# Antibody Fv variants against small ribosomal subunit protein uS9

Target, small ribosomal subunit protein uS9: MAENQNYGTGRRKSSSARVFIKPGSGKIVINQRELDVYFGRETSRMIVRQPLELVELTDKLDLYVTVKGGGISGQAGAIRHGITRALIEYDETLRPALRAAGFVTRDARRVERKKIGLHKARRRPQYSKR

Starting Fv, with the heavy chain (HC) and light chain (LC) each numbered sequentially: VH: QVQLQESGPGLVKPSETLSLTCTVSGFSVSNADLHWVRQAPGKGLEWLGVINPLNITLYNTPFTSRLTISVDTSKNQFSLKLSSVTAADTAVYYCARIDNFYISHWGQGTLVTVSS VL: EIVLTQSPDFQSVTPKEKVTITCRASQSVYDYLHWYQQKPDQSPKLLIKHATTLDSGIPSRFSGSGSGTDFTLTINSLEAEDAATYYCQQSIRFPLTFGQGTKLEIK

Predicted complex (target, then binder):
């Protein structure tokens, strides 16, 4: 293991995360706890896994995450942002897919924008599902 | 109680390898980001590098060819080796633990003098 | 990488006066800016984490402010025991970097 630049930082609201990745078996440790222990909510766990699932590396990388600040949703978002940036450092060819999914930006307010768009009578240009 | 303590020779000859060990108590070396920082006499603080629980190391640019940081989990220790030392490497060496992006704990520091 | 510039380098201060130390980053570090106190012949000690949060056990006369690139450490009523060198440090990006230090002496 000669190179050690596989890390990224992420932010969401008042939350901040630092993510280290390496080849492994799919272990995700957050603040010294397993992912399933750290986040009790399934939606938060899903958010964390999203970039790994997108690029099909879930079972091939181990993650060590430190996160601070904000609430549960902010922390999950900060971690997703940090994982995305770490994945791009790991393999730059992943950037187009991660960018297309919206994981490269630190601002997730686009979901709430649809209410304004409906008022202007434009068709909703972004997808929003619930 | 979290504690870190540096140990090693206080005098190293030029061109040799500086070798230090940090003994840790109150937590496992496998569960934290472990750093080395140094301070030349009368000077400021200089970050040397980190090893994390995945055994990923990052070194400050001037040291990439000379510095090795490693962990011995069985002894709850981590170490620094700095090869090819000169008088410019004379400093107090600190081991440190980072929590939540800040250095939460520092060792006492050990002075290493590089002199013939 | 990210350069932190402290001001002043040195200040001689009368007890009970207010002291202000600044730290400017060459690029945004958000709130990943921390302050340490180092007394002579001692290890550094964490004072303020994430720009504004006092570490446990730190006297309330210490405070921190700022975000982004401009940060301030304030000591509202200096005490003799505050004679030390103060360092800012950023943790947003490796390599981690420190300011050059600000030495406070008591008159």
């Amino acid at each position: 293991m000669a190179e050690n630049q596989n890390y990224g930082t992420g932010r969401r609201k008042s939350s901040s995360a630092r993510v280290f990745i390496k080849p492994g078996s799919g272990k995700i440790v957050i603040n010294q706890r397993e992912l399933d222990v750290y986040f009790g909510r399934e939606t938060s766990r899903m958010i964390v896994r999203q970039p790994l699932e997108l690029v099909e590396l879930t079972d091939k990388l181990d993650l060590y995450v430190t996160v601070k600040g904000g609430g549960i949703s902010g922390q999950a978002g900060a971690i997703r942002h940090g994982i995305t940036r770490a994945l791009i450092e790991y393999d730059e060819t992943l950037r187009p897919a991660l960018r297309a999914a919206g994981f490269v930006t630190r601002d997730a307010r686009r979901v709430e924008r649809k209410k304004i768009g409906l008022h202007k009578a434009r068709r909703r240009p972004q997808y929003s599902k619930r | 109680q979290v504690q870190l303590q540096e140990s090693g020779p206080g005098l190293v000859k030029p061109s040799e390898t500086l070798s230090l060990t940090c003994t840790v108590s109150g937590f496992s070396v496998s569960n934290a980001d472990l750093h080395w920082v140094r301070q030349a006499p009368g000077k400021g603080l200089e970050w040397l590098g980190v090893i994390n629980p995945l055994n990923i190391t990052l070194y400050n640019t001037p040291f990439t060819s000379r510095l090795t940081i490693s962990v011995d989990t069985s002894k709850n220790q981590f170490s620094l080796k700095l090869s090819s030392v000169t008088a410019a490497d004379t400093a107090v060496y600190y081991c440190a633990r980072i929590d939540n992006f800040y250095i939460s704990h520092w060792g006492q520091g050990t002075l290493v003098t590089v002199s013939s | 990488e990210i350069v932190l510039t402290q001001s002043p380098d040195f200040q001689s201060v009368t007890p009970k006066e207010k002291v202000t130390i600044t730290c400017r980053a060459s690029q945004s570090v958000y709130d990943y800016l921390h302050w340490y106190q180092q007394k002579p012949d001692q290890s550094p000690k964490l004072l303020i984490k994430h720009a504004t949060t006092l570490d446990s056990g730190i006297p309330s006369r210490f405070s921190g402010s700022g975000s982004g690139t401009d940060f301030t450490l304030t000591i509202n009523s200096l005490e003799a025991e505050d004679a030390a060198t103060y360092y800012c440090q950023q943790s947003i990006r490796f390599p981690l970097t420190f300011g050059q230090g600000t030495k406070l002496e008591i008159k």

All structures and effects on binding were computed predictions, not measurements.

## HC N100Y and LC I92S

The first candidate combined N to Y at HC position 100 with I to S at LC position 92, and was strongly disfavored by the calculation. HC N100 had only grazed target T66, V67 and K68, and LC I92 had brushed target T9. The mutant could not be placed reliably, so its contacts offered no explanation. The starting design remained the current lead.

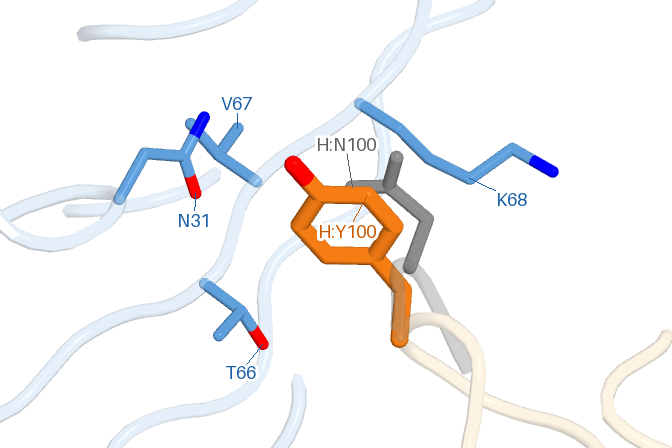
HC N100Y near target N31, T66, V67 and K68, with the old side chain gray, the new one orange and target residues blue. Dashes in these pictures mark polar contacts in a single prediction; a bond that most other predictions lack is treated as absent in the text.

## HC F101W

Mutation of F to W at HC position 101 was predicted to strengthen binding. Both rings lay against target S16, A17, R18, T66 and K68, so the larger indole probably covered the same strand surface more fully. Although HC N52 lost contact with target F20, and HC L54 its packing against target K22, this candidate became the current lead.

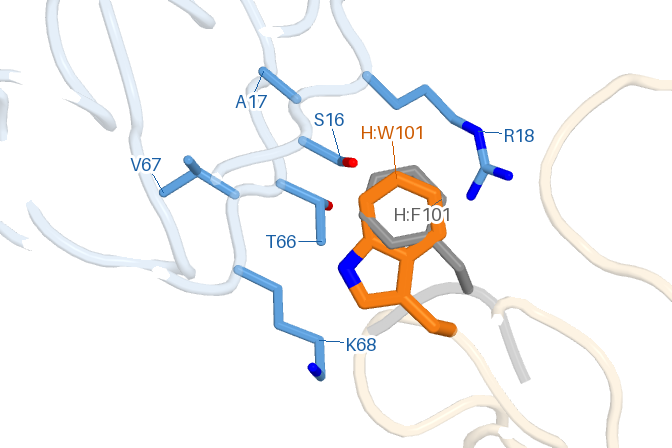
HC F101W beside target S16, A17, R18, T66, V67 and K68.

## HC D33E and N52F

Changing D to E at HC position 33 and N to F at HC position 52 left predicted binding about the same. HC residue 33 traded its hydrogen bond and packing with target Y64 for a salt bridge to target R18. HC residue 52 still touched target Y64 and now reached F20. Gains and losses may have cancelled, and neither mutation was kept.

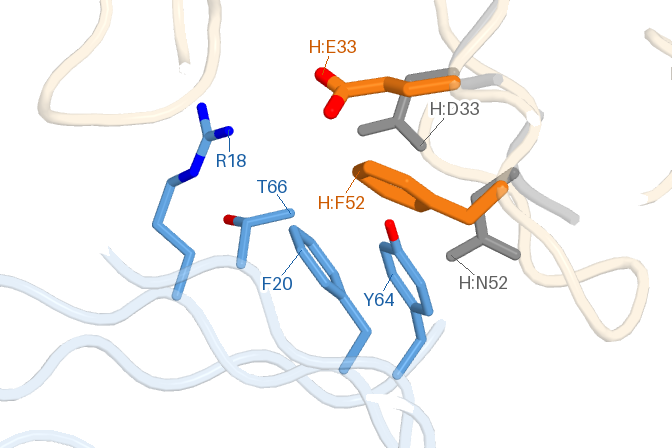
HC D33E and N52F with target R18, F20, Y64 and T66.

## HC N55G and N100R

The calculation was essentially indifferent to N to G at HC position 55 combined with N to R at HC position 100. Position 55 made no stable contact in either form. HC N100 had lightly touched target R18 and T66, whereas the arginine formed a backbone hydrogen bond with R18 and packed against target N31 and T66. Its positive charge lay near target R33, possibly offsetting those gains. The current lead was retained.

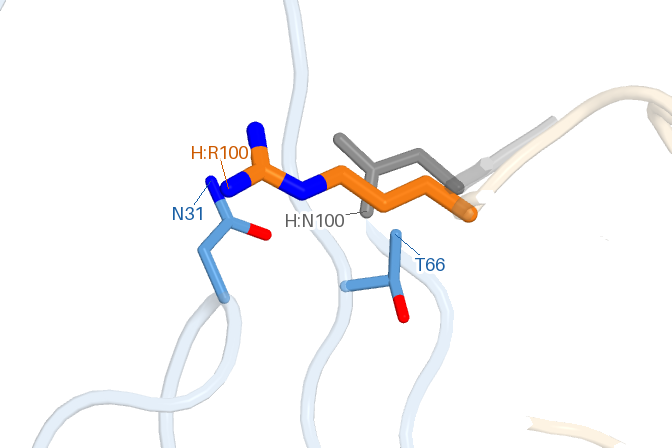
HC N100R next to target N31 and T66.

## LC Y32N and I92D

With Y to N at LC position 32 and I to D at LC position 92, the modelled interface improved. LC residue 32 gave up packing and hydrogen bonding with target S16 for a hydrogen bond to target K68. LC residue 92, previously in marginal contact with target T9 and R18, formed a salt bridge to target R11. LC D31 also gained a salt bridge to K68.

Polar and acidic groups appeared to suit this basic patch, although the two contributions could not be separated. Both mutations were carried forward.

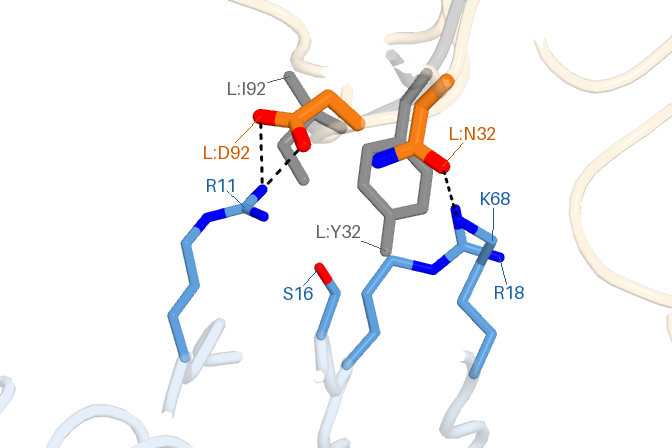
LC Y32N and I92D among target R11, S16, R18 and K68.

## HC N52K

Mutation of N to K at HC position 52 produced a large predicted loss and was discarded. The lysine preserved the asparagine's packing against target Y64 and added F20, but brought a positive charge close to target R18. Phenylalanine had reached the same rings without a net penalty, albeit alongside HC D33E, so repulsion seemed a likelier cause than size.

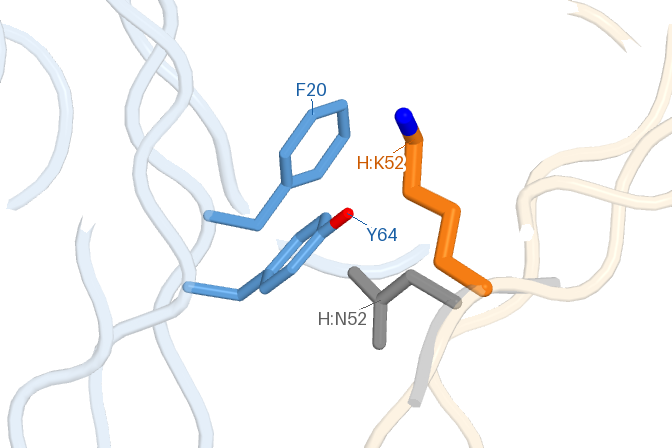
HC N52K beside target F20 and Y64.

## HC D33H

A change of D to H at HC position 33 was predicted to impair binding severely. The aspartate had packed against target Y64 and hydrogen-bonded to it, while the histidine candidate yielded no dependable binding geometry. Loss of the carboxylate was a plausible but unconfirmed cause, and the current lead stood.

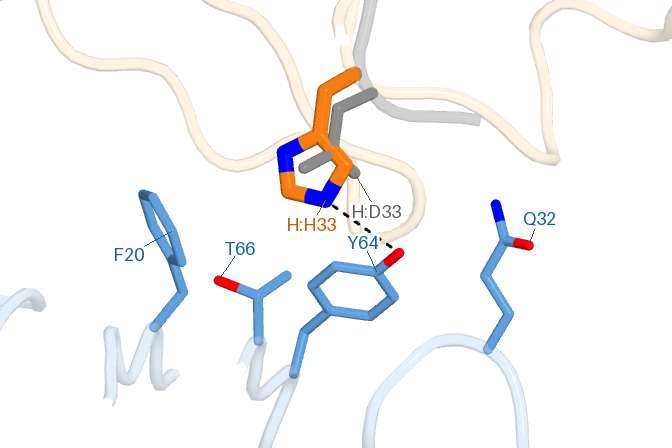
HC D33H with target F20, Q32, Y64 and T66.

## HC L54Y and N55Y

The modelled interface deteriorated with L to Y at HC position 54 and N to Y at HC position 55. HC Y54 kept the leucine's backbone hydrogen bond to target K22 and its packing against Y64. It added packing with target K22, D62 and L63, and a hydrogen bond to the L63 backbone, while HC residue 55 still had no lasting partner. These richer contacts did not explain the loss, and both mutations were dropped.

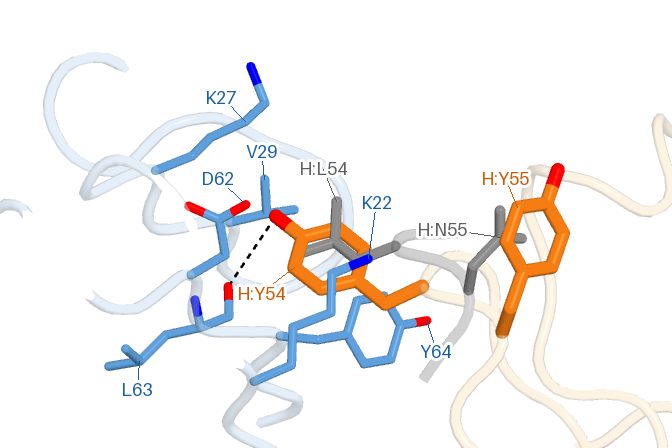
HC L54Y and N55Y near target K22, K27, V29, D62, L63 and Y64.

## HC D33K

The candidate carrying D to K at HC position 33 was heavily disfavored by the calculation and set aside. It lacked the aspartate that had hydrogen-bonded to target Y64, and its placement was uncertain. Of the replacements tried here, only glutamate was tolerated, in a double mutant, which suggested a preference for an acid.

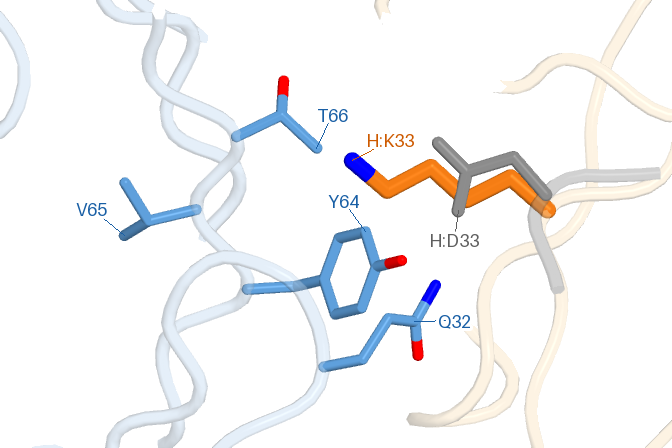
HC D33K laid onto the earlier design's pose, with target Q32, Y64, V65 and T66.

## HC L58I

Predicted binding hardly moved with L to I at HC position 58. Leucine had contacted target Y7 and F20, whereas isoleucine kept only F20, and LC F94 lost its backbone hydrogen bond to Y7. New contacts elsewhere, including HC L54 against target F20 and K22, may have compensated. The current lead kept leucine.

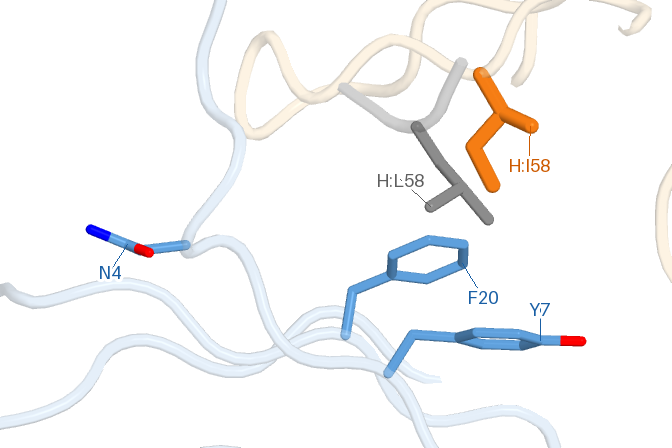
HC L58I alongside target N4, Y7 and F20.

## LC F94I

Mutation of F to I at LC position 94 was predicted to weaken binding and was not adopted. Phenylalanine had rested against target Y7, R18 and F20, with a backbone hydrogen bond to Y7. Isoleucine retained only the packing with Y7 and F20. A flat ring probably fitted these aromatic and guanidinium groups better than a smaller, branched side chain.

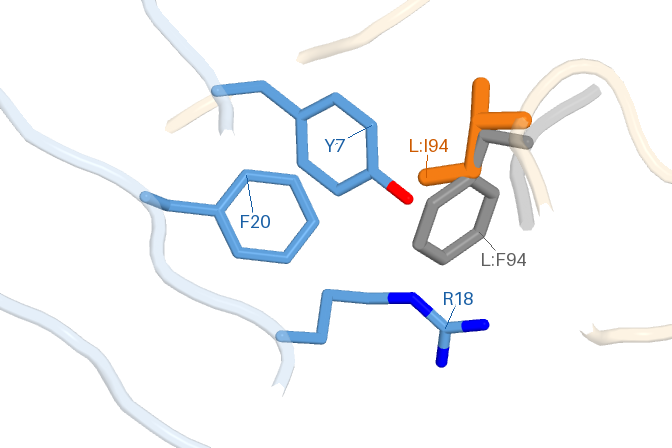
LC F94I with target Y7, R18 and F20.

## HC I98E

Changing I to E at HC position 98 gave a predicted gain. Isoleucine had made no persistent target contact, whereas glutamate formed a salt bridge with target R18. HC W101 also gained a hydrogen bond to target T66, but that bond had appeared in earlier candidates that did not improve, making the charge pair the likelier cause. This candidate became the current lead.

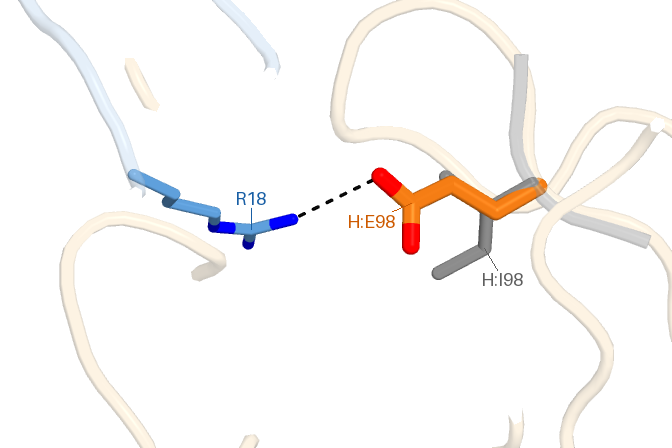
HC I98E and target R18.

## LC N32D

Mutation of N to D at LC position 32 was roughly neutral in the calculation and was not retained. A hydrogen bond to target K68 gave way to salt bridges with target R11 and K68. These residues were already paired with LC D92 and D31, respectively, so another acid may have added little.

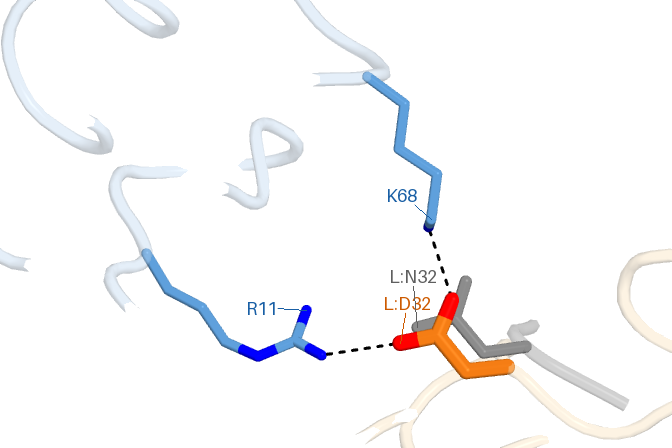
LC N32D near target R11 and K68.

## LC F94D

With F to D at LC position 94, the modelled interface deteriorated sharply. Packing against target Y7, R18 and F20 shrank to a glancing contact with Y7, and no salt bridge to R18 formed. Together with the milder loss for isoleucine, this suggested a need for a broad nonpolar surface. The current lead was unchanged.

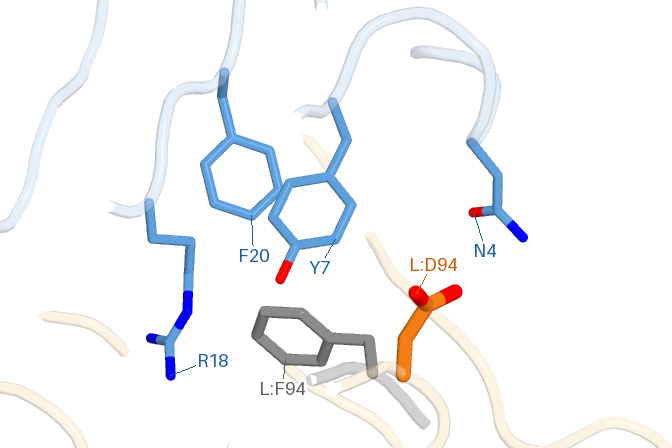
LC F94D among target N4, Y7, R18 and F20.

## Final design: HC I98E and F101W, LC Y32N and I92D

The best candidate carried these four mutations and was predicted to bind far better than the starting design.

Final sequence: VH: QVQLQESGPGLVKPSETLSLTCTVSGFSVSNADLHWVRQAPGKGLEWLGVINPLNITLYNTPFTSRLTISVDTSKNQFSLKLSSVTAADTAVYYCAREDNWYISHWGQGTLVTVSS VL: EIVLTQSPDFQSVTPKEKVTITCRASQSVYDNLHWYQQKPDQSPKLLIKHATTLDSGIPSRFSGSGSGTDFTLTINSLEAEDAATYYCQQSDRFPLTFGQGTKLEIK

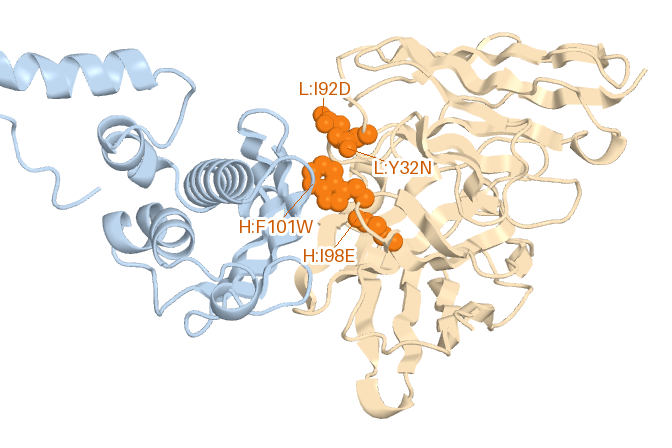
The whole final complex, with the target pale blue, the binder pale orange and side chains that differ from the start as orange spheres.

## What the predictions favored

The predictions favored large aromatic side chains against the target's strands: tryptophan at HC position 101 over target S16 to R18, T66 and K68, and phenylalanine at LC position 94 against target Y7, R18 and F20. HC N52, P53, L54, I56 and L58 supplied further packing around target F20 and Y64.

Acidic and polar partners were favored around these contacts. HC E98 paired with target R18, LC D92 with target R11, and LC D31 and N32 with target K68, while HC D33 hydrogen-bonded to target Y64.

The changes to avoid, by prediction, were histidine or lysine at HC position 33, lysine at HC position 52, and isoleucine or especially aspartate at LC position 94. Tyrosines at both HC positions 54 and 55 were also disfavored, as was HC Y100 combined with LC S92. Extra contacts alone did not ensure a predicted gain, and an added acid appeared most useful where a basic target residue still lacked an acidic partner.